Biochemist: One leucine, in a loop of the DUF3293 domain-containing protein from an Opitutae bacterium, meets CDR1, CDR2, CDR3 and the framework of our starting nanobody. Both chains are numbered sequentially, without an antibody numbering scheme.

The target: MNPAYSETQFIRSFDTTAIPKHAFILTAYNPMDQKLPEKENQKRNKILEDLIKQAGALCLPIIGASKDLIHQEPSFLTDLNKAQAIELAEKFNQRAIFEIKEDSLAIICTDEKNSAIVLGSFQDRWITT

The starting binder: QVQLAESGGGLVQAGGSLRLSCAASGRTSSIVAMGWFRQAPGKERDFVAGIWISRGSTYYADSVKGRFTITRDNYKNTLYLQMDSLKPEDTAVYYCKGVLYDRDEPTTSDVWGQGTLVTVSS

Backbone model:
Amino acid sequence: MNPAYSETQFIRSFDTTAIPKHAFILTAYNPMDQKLPEKENQKRNKILEDLIKQAGALCLPIIGASKDLIHQEPSFLTDLNKAQAIELAEKFNQRAIFEIKEDSLAIICTDEKNSAIVLGSFQDRWITT
Amino acid sequence: QVQLAESGGGLVQAGGSLRLSCAASGRTSSIVAMGWFRQAPGKERDFVAGIWISRGSTYYADSVKGRFTITRDNYKNTLYLQMDSLKPEDTAVYYCKGVLYDRDEPTTSDVWGQGTLVTVSS
Repeated sequence: MNPAYSETQFIRSFDTTAIPKHAFILTAYNPMDQKLPEKENQKRNKILEDLIKQAGALCLPIIGASKDLIHQEPSFLTDLNKAQAIELAEKFNQRAIFEIKEDSLAIICTDEKNSAIVLGSFQDRWITT
Repeated sequence: QVQLAESGGGLVQAGGSLRLSCAASGRTSSIVAMGWFRQAPGKERDFVAGIWISRGSTYYADSVKGRFTITRDNYKNTLYLQMDSLKPEDTAVYYCKGVLYDRDEPTTSDVWGQGTLVTVSS
């Protein structure tokens, strides 16, 4: 697994007390961790956003960012169930998604076993605006 | 629109110190993170140090930990890099970077200064 996932910070403009106790963060940016042109990534994320909304789920914009300030990826926080979130991630060729349970943050790999890596507190990675 | 202006670069002997400044102007409320990068001749631009504005949390490249300190003036929107125990390997053009967040179209963008040269003589 790319170690950059384990150090991700989240930029958002909404109050954390408004998010569900069980949520996922996923993106359509940069399938298989391959950088695409910004316009292509934006089109992919618009499709993902529409699919989340069509499922009737919460869809809150959030930015996943590296600690070294090199990468920022627009993403969505959603209350889809785990199977739905993984299915969408696979549709967009994403290697991992984030799972939030209460304040516990984990990476869920989209491999055959859906291996999980617990990262600790989501609040500790929250960057308010 | 945000503009970044670096200053404080120069020539210094190994073991010496310099303090770089980066003054931010314009829509500075959109800045969520700032940092320093450096580019030695013939090399790619490398991360040096960063700070997340709201939490004040900092992060350093391994090569500079314990020698460099990033700080920010809360009133002036000015980022500082205190560079101590300088080595010839620290010779580079140092760039200030700002990460901007647009709440209306929740996206980020980057802004860079023009750079300031630091030369460390052996």

Structural biologist: That is target Leu69, which lies against binder Ala33, Phe37 and Trp52. All structures and outcomes here are computed predictions, not experimental measurements. Each design makes swaps in the parent, meaning the best binder so far.

Biochemist: What happens with Arg55Phe in CDR2 and Thr108His in CDR3?

Structural biologist: The design ranks far lower. In the parent, Arg55 hydrogen-bonds to the backbone of target Gln123 and Trp126, while Thr108 rests against target Ile63 and Gln72. Phenylalanine cannot make those bonds, and histidine needs more room, but the new complex is too uncertain to blame either.

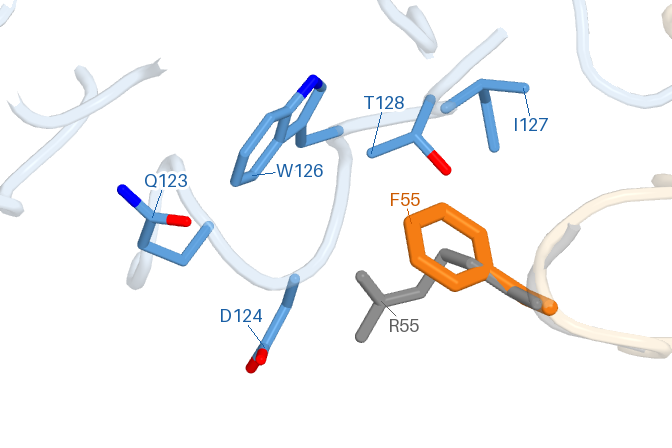
Arg55Phe near target Gln123, Asp124 and Trp126, with the old side chain gray, the new one orange and target residues blue. The close-ups each come from a single predicted structure, whose polar contacts are dashed; the discussion ignores those that don't recur across predictions.

Biochemist: And Ser54Asn in CDR2 with Asp110Gln in CDR3?

Structural biologist: It ranks about level, so the parent stays. Asn54 keeps serine's hydrogen bond to target Thr128 and also bonds to its backbone. Gln110 bonds to target Gln72, which the aspartate only grazes. Such bonds may simply replace bonds to water.

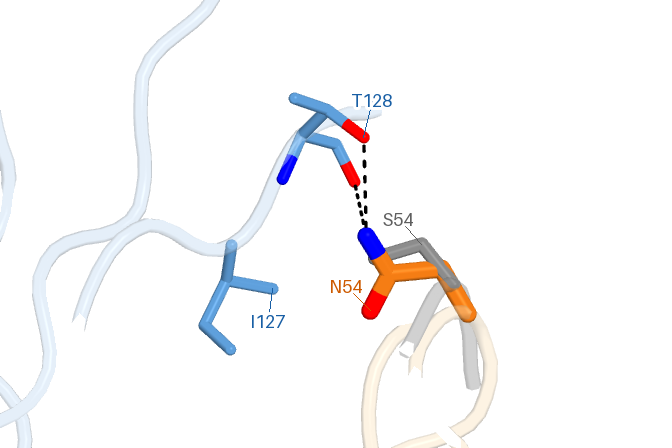
Ser54Asn beside target Ile127 and Thr128.

Biochemist: What about Thr108Ile alone?

Structural biologist: That is expected to reduce affinity sharply. Threonine touches both the nonpolar Ile63 and the polar Gln72 of the target, and with isoleucine the binder cannot be placed reliably. This mixed surface may need threonine's small size or its hydroxyl.

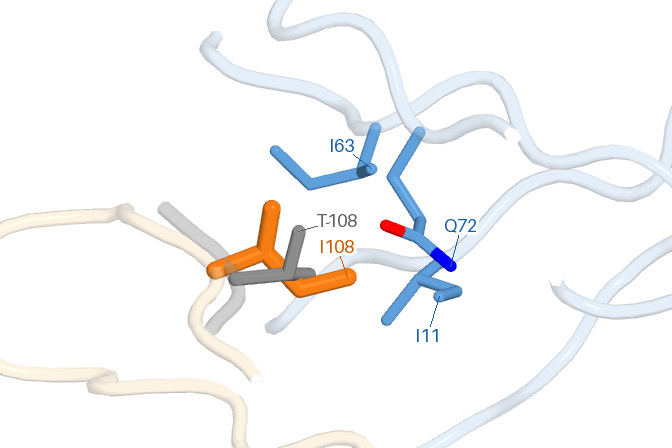
Thr108Ile with target Ile11, Ile63 and Gln72.

Biochemist: How do Val99Ala and Tyr101Phe fare in CDR3?

Structural biologist: They are computed to be strongly unfavorable. The parent's Val99 leans on target Gln72, and its Tyr101 lies across target Ile11, Ser13, Ile63 and Thr129. Losing valine's methyl groups or tyrosine's hydroxyl could matter, but there is no dependable structure to consult.

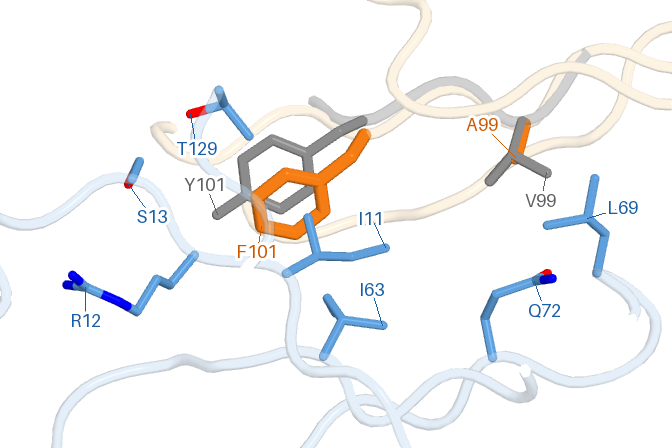
Val99Ala and Tyr101Phe among target Ile11, Ser13, Ile63 and Gln72.

Biochemist: And Val99Asn by itself?

Structural biologist: It ranks much lower, with no settled binding mode. Asparagine could in principle bond to target Gln72, so I infer that valine's branched, nonpolar shape matters more here, for packing or for supporting CDR3.

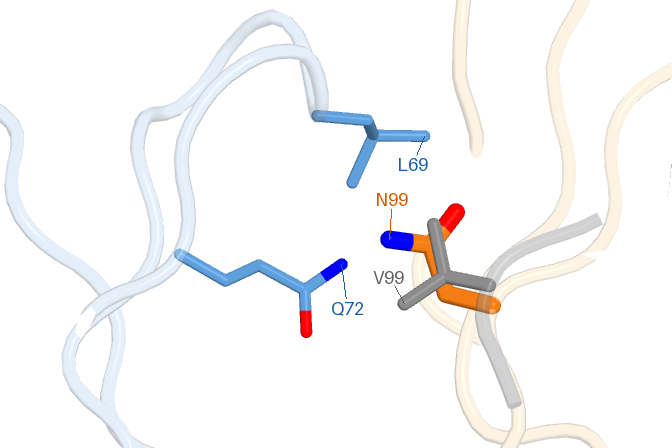
Val99Asn near target Leu69 and Gln72.

Biochemist: What comes of Gly50Tyr with Arg55Phe, both in CDR2?

Structural biologist: The pair is expected to reduce affinity greatly. Gly50 just brushes target Leu69, and a tyrosine ring may not fit there. Phenylalanine again gives up arginine's bonds to the target backbone. The new contacts remain uncertain.

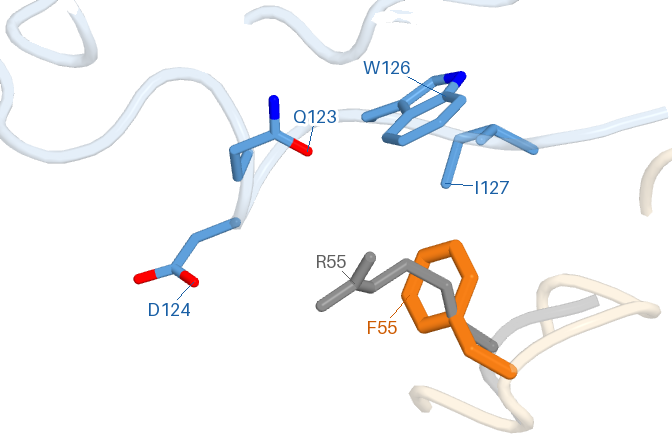
Arg55Phe beside target Gln123, Asp124, Trp126 and Ile127.

Biochemist: How about Val32Tyr in CDR1 with Tyr101Leu?

Structural biologist: This design ranks far below the parent. Val32 sits at the edge of target Ile11, Ile127 and Thr129, a patch partly shared with binder Tyr101. Adding one ring and removing the other may spoil that fit, though no trustworthy arrangement emerges.

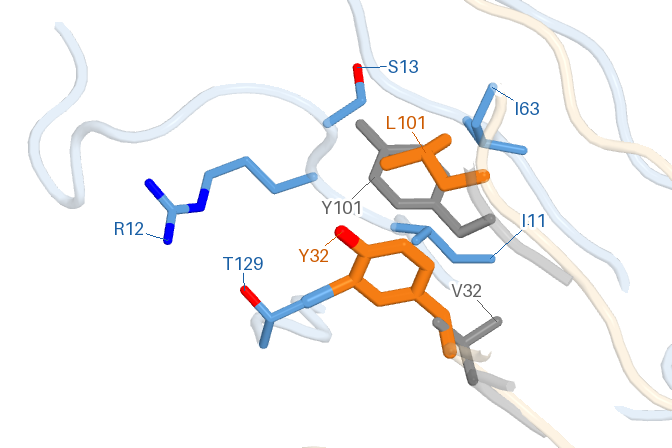
Val32Tyr and Tyr101Leu with target Ile11, Ser13, Ile63 and Thr129.

Biochemist: What do Ser54Asp and, in CDR3, Lys97Arg do?

Structural biologist: Together they are computed to be highly unfavorable. In the parent, Ser54 bonds to target Thr128, and Lys97 to the backbone of target Leu69. Arginine keeps the charge, but its broad tip may not suit that geometry. With the docking unresolved, aspartate could equally be responsible.

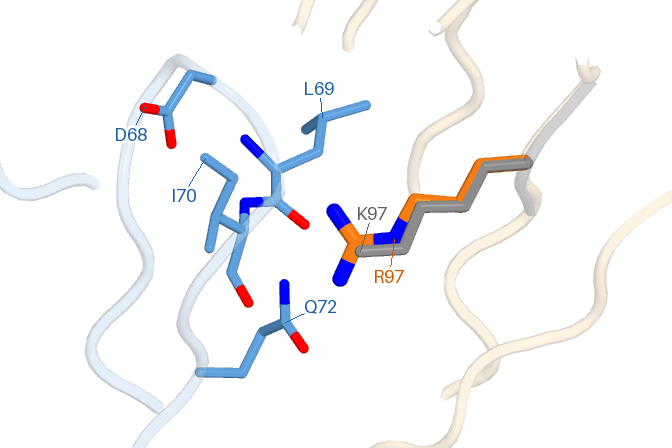
Lys97Arg near target Asp68, Leu69, Ile70 and Gln72.

Biochemist: And the CDR1 pair Ala33Ser and Met34Phe?

Structural biologist: It ranks much lower and has no clear orientation. Ala33 presses on target Leu69, which Met34 hardly reaches. Serine brings a hydroxyl to a greasy contact, while phenylalanine might disturb the nanobody's own packing.

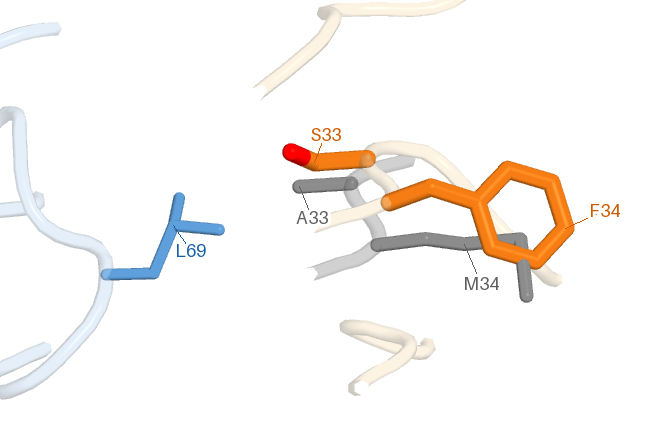
Ala33Ser and Met34Phe beside target Leu69.

Biochemist: What about Ala33Asp with Asp110Pro?

Structural biologist: These are expected to reduce affinity severely. A charge against target Leu69 would be costly to bury, and proline could bend CDR3 where the old aspartate skims target Gln72. Both explanations are guesses, since the modelled complex is unreliable.

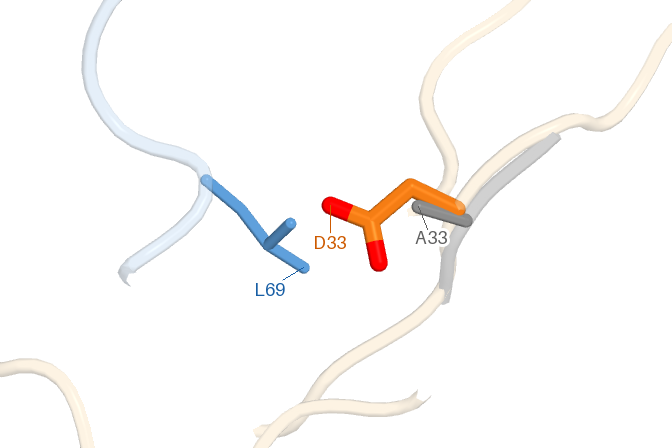
Ala33Asp beside target Leu69.

Biochemist: How does Arg55Asn do?

Structural biologist: It ranks higher and becomes the parent. Arginine's backbone bonds disappear, and Asn55 only lightly touches target Asp124, Trp126 and Ile127. The contacts do not explain the gain, but they suggest that lost bonds alone do not account for the Arg55Phe designs. A small polar residue may just fit more easily.

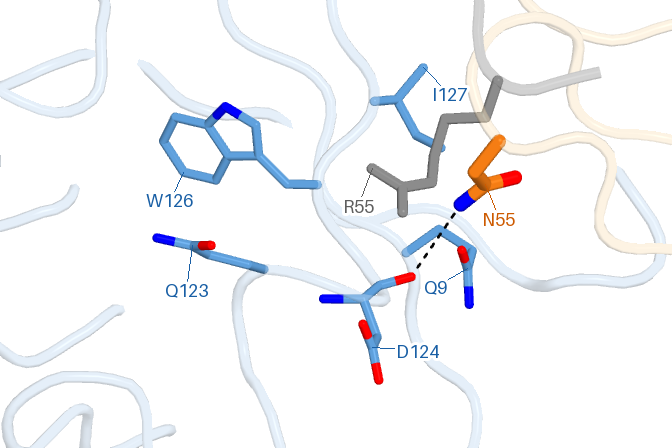
Arg55Asn with target Gln123, Asp124, Trp126 and Ile127.

Biochemist: On that parent, what do Gly50Glu and Tyr101His give?

Structural biologist: A design that ranks far lower and cannot be positioned with confidence. The parent's Tyr101 now also touches target Arg12 and bonds to the backbone of target Ser13. Histidine may fall short of that reach, and glutamate brings a charge near target Leu69.

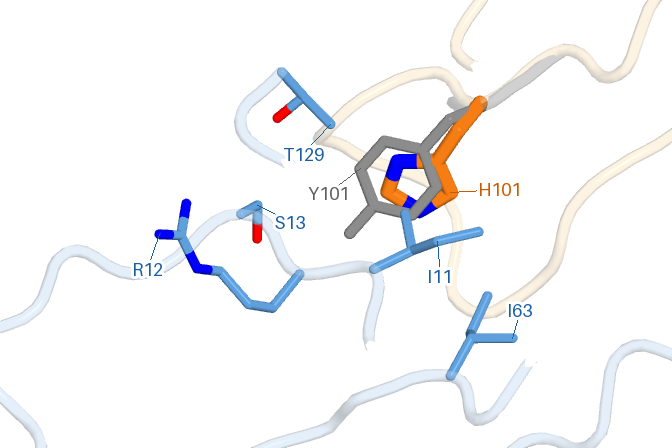
Tyr101His among target Ile11, Arg12, Ser13 and Ile63.

Biochemist: And Tyr59His in CDR2 with Pro106Phe in CDR3?

Structural biologist: They are expected to enhance affinity, and both carry forward. Proline meets only target Pro61, whereas Phe106 also covers target Pro74, Ser75 and Phe76, a largely nonpolar strand surface suited to a ring. His59 keeps tyrosine's contact with target Lys67 but loses Asp68.

Elsewhere, binder Thr107 gains a hydrogen bond to target Glu38, while binder Tyr101 loses its backbone bond and its packing against target Ile11 and Arg12. The phenylalanine is a plausible contributor, but the two swaps arrive together.

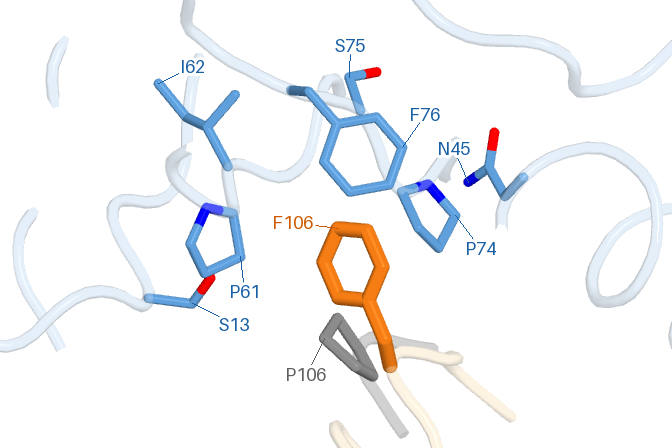
Pro106Phe with target Pro61, Pro74, Ser75 and Phe76.

Biochemist: What follows from Tyr101Gln and Phe106Leu?

Structural biologist: They are computed to be very unfavorable. Leu106 retains only target Pro61. Gln101 merely skims its patch, where tyrosine bonds to target Ser13 and rests on Ile63. Binder Thr107 also loses its bond to target Glu38. Flat rings seem to cover these surfaces better, though the loss cannot be divided between them.

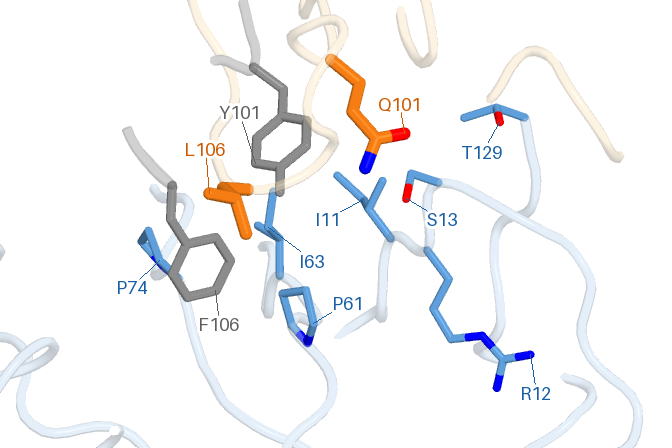
Tyr101Gln and Phe106Leu near target Ser13, Pro61, Ile63 and Pro74.

Biochemist: And Tyr101Gln with Thr108Arg?

Structural biologist: That ranks far lower too, leaving no credible geometry. Both original residues touch target Ile63, so the swaps may strip its nonpolar cover and crowd a long, charged chain into threonine's place.

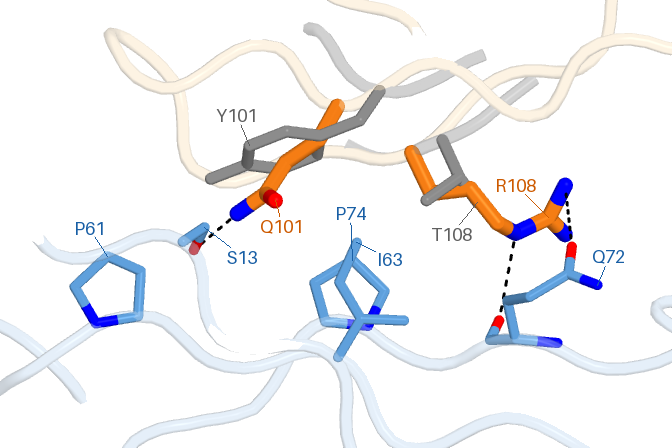
Tyr101Gln and Thr108Arg with target Ser13, Ile63 and Gln72.

Biochemist: What about Ser57Lys and His59Glu in CDR2?

Structural biologist: The pair is computed to be favorable and joins the parent. Ser57 has no lasting target contact, but the longer lysine hydrogen-bonds to target Gln9 and the backbone of Asp124. Glu59 lies against target Lys67 as histidine does; opposite charges may help, although no salt bridge appears. Binder Phe47 also gains contact with target Leu69, and binder Ser54 a bond to target Thr128.

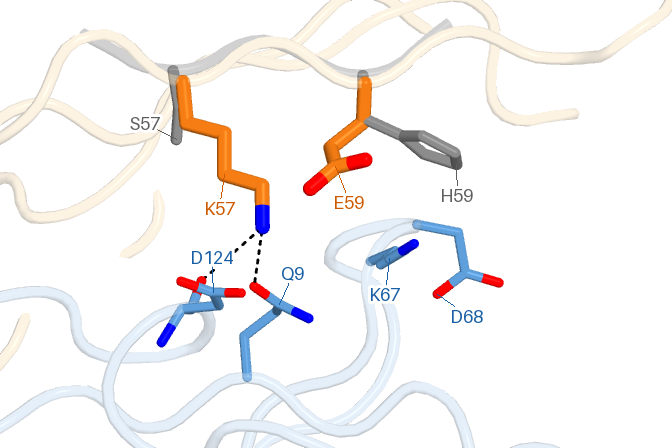
Ser57Lys and His59Glu with target Gln9, Lys67, Asp68 and Asp124.

Biochemist: How do Ser54Glu and Asp110Asn compare?

Structural biologist: The design ranks higher and takes over as parent. Glu54 trades serine's bonds to target Thr128 for a salt bridge with target Arg12, while lying along Ile127, Thr128 and Thr129. Its length and charge seem well suited, though Asn110, still only grazing target Gln72, may contribute. Binder Val32, Asn55 and Thr107 also settle against target Ile11, Ile127 and Gln42, respectively.

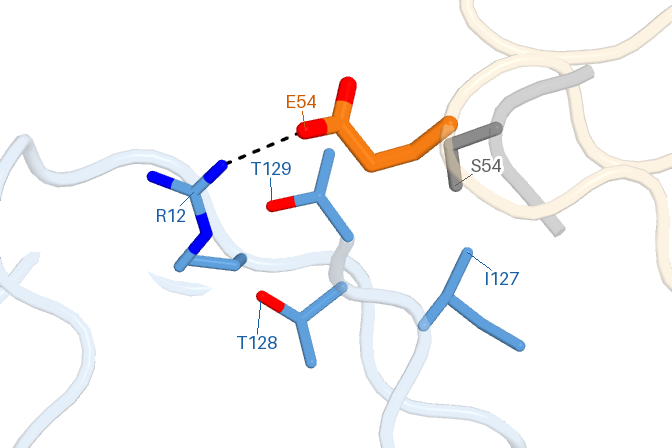
Ser54Glu with target Arg12, Ile127, Thr128 and Thr129.

Biochemist: And Glu59Tyr with Tyr101Phe?

Structural biologist: They are expected to reduce affinity substantially, so the parent stands. Tyr59 keeps target Lys67 and adds a bond to target Gln9. Phe101 keeps target Ile63 but exchanges Ser13 for Ile11 and Thr129. Binder Arg103 and Phe106 gain contacts too, yet the salt bridge to target Arg12 disappears, as does packing by binder Val32 and Phe47. The interface may shift, gaining contacts at the expense of more useful ones.

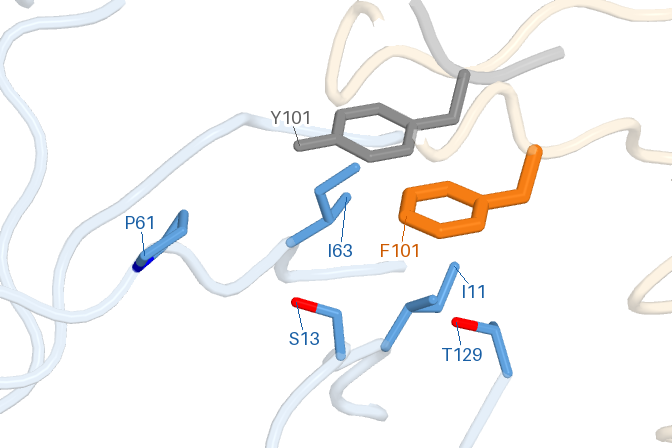
Tyr101Phe among target Ile11, Ser13, Ile63 and Thr129.

Biochemist: Which design is best overall?

Structural biologist: The one carrying Ser54Glu, Arg55Asn, Ser57Lys, Tyr59Glu, Pro106Phe and Asp110Asn. It ranks far higher than the start, and its interface is predicted with confidence.

Its sequence: QVQLAESGGGLVQAGGSLRLSCAASGRTSSIVAMGWFRQAPGKERDFVAGIWIENGKTEYADSVKGRFTITRDNYKNTLYLQMDSLKPEDTAVYYCKGVLYDRDEFTTSNVWGQGTLVTVSS

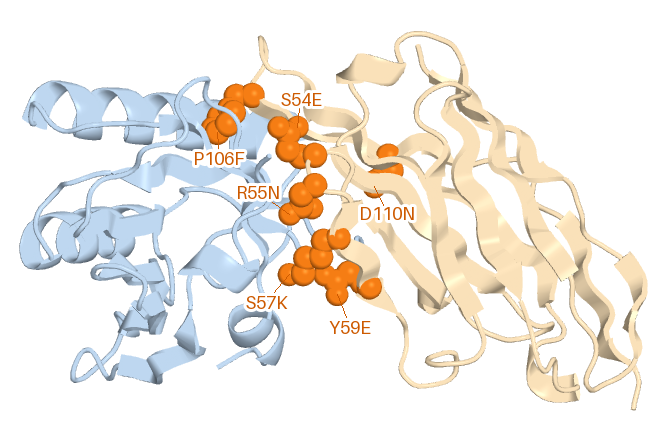
The whole final complex, with the target pale blue, the binder pale orange and side chains that differ from the start as orange spheres.

Biochemist: So what does this target want from a binder?

Structural biologist: The predictions favor a nonpolar cradle for target Leu69 and Ile70, formed by binder Ala33, Phe37, Phe47 and Trp52, with Lys97 bonding to the loop's backbone. In CDR3, they favor Phe106 over target Pro61 and Phe76, Tyr101 against target Ser13 and Ile63, and compact Val99 and Thr108 beside target Gln72. In CDR2, they favor a small polar Asn55 and charged side chains that reach partners: Glu54 to target Arg12, Lys57 to target Gln9, and Glu59 beside target Lys67.

The clearest swaps to avoid are Val99Asn and Thr108Ile, each strongly unfavorable alone in the predictions. Every design that replaces Tyr101, makes binder position 33 polar or enlarges Gly50 also ranks far lower, though each of those carries a second swap that could share the blame.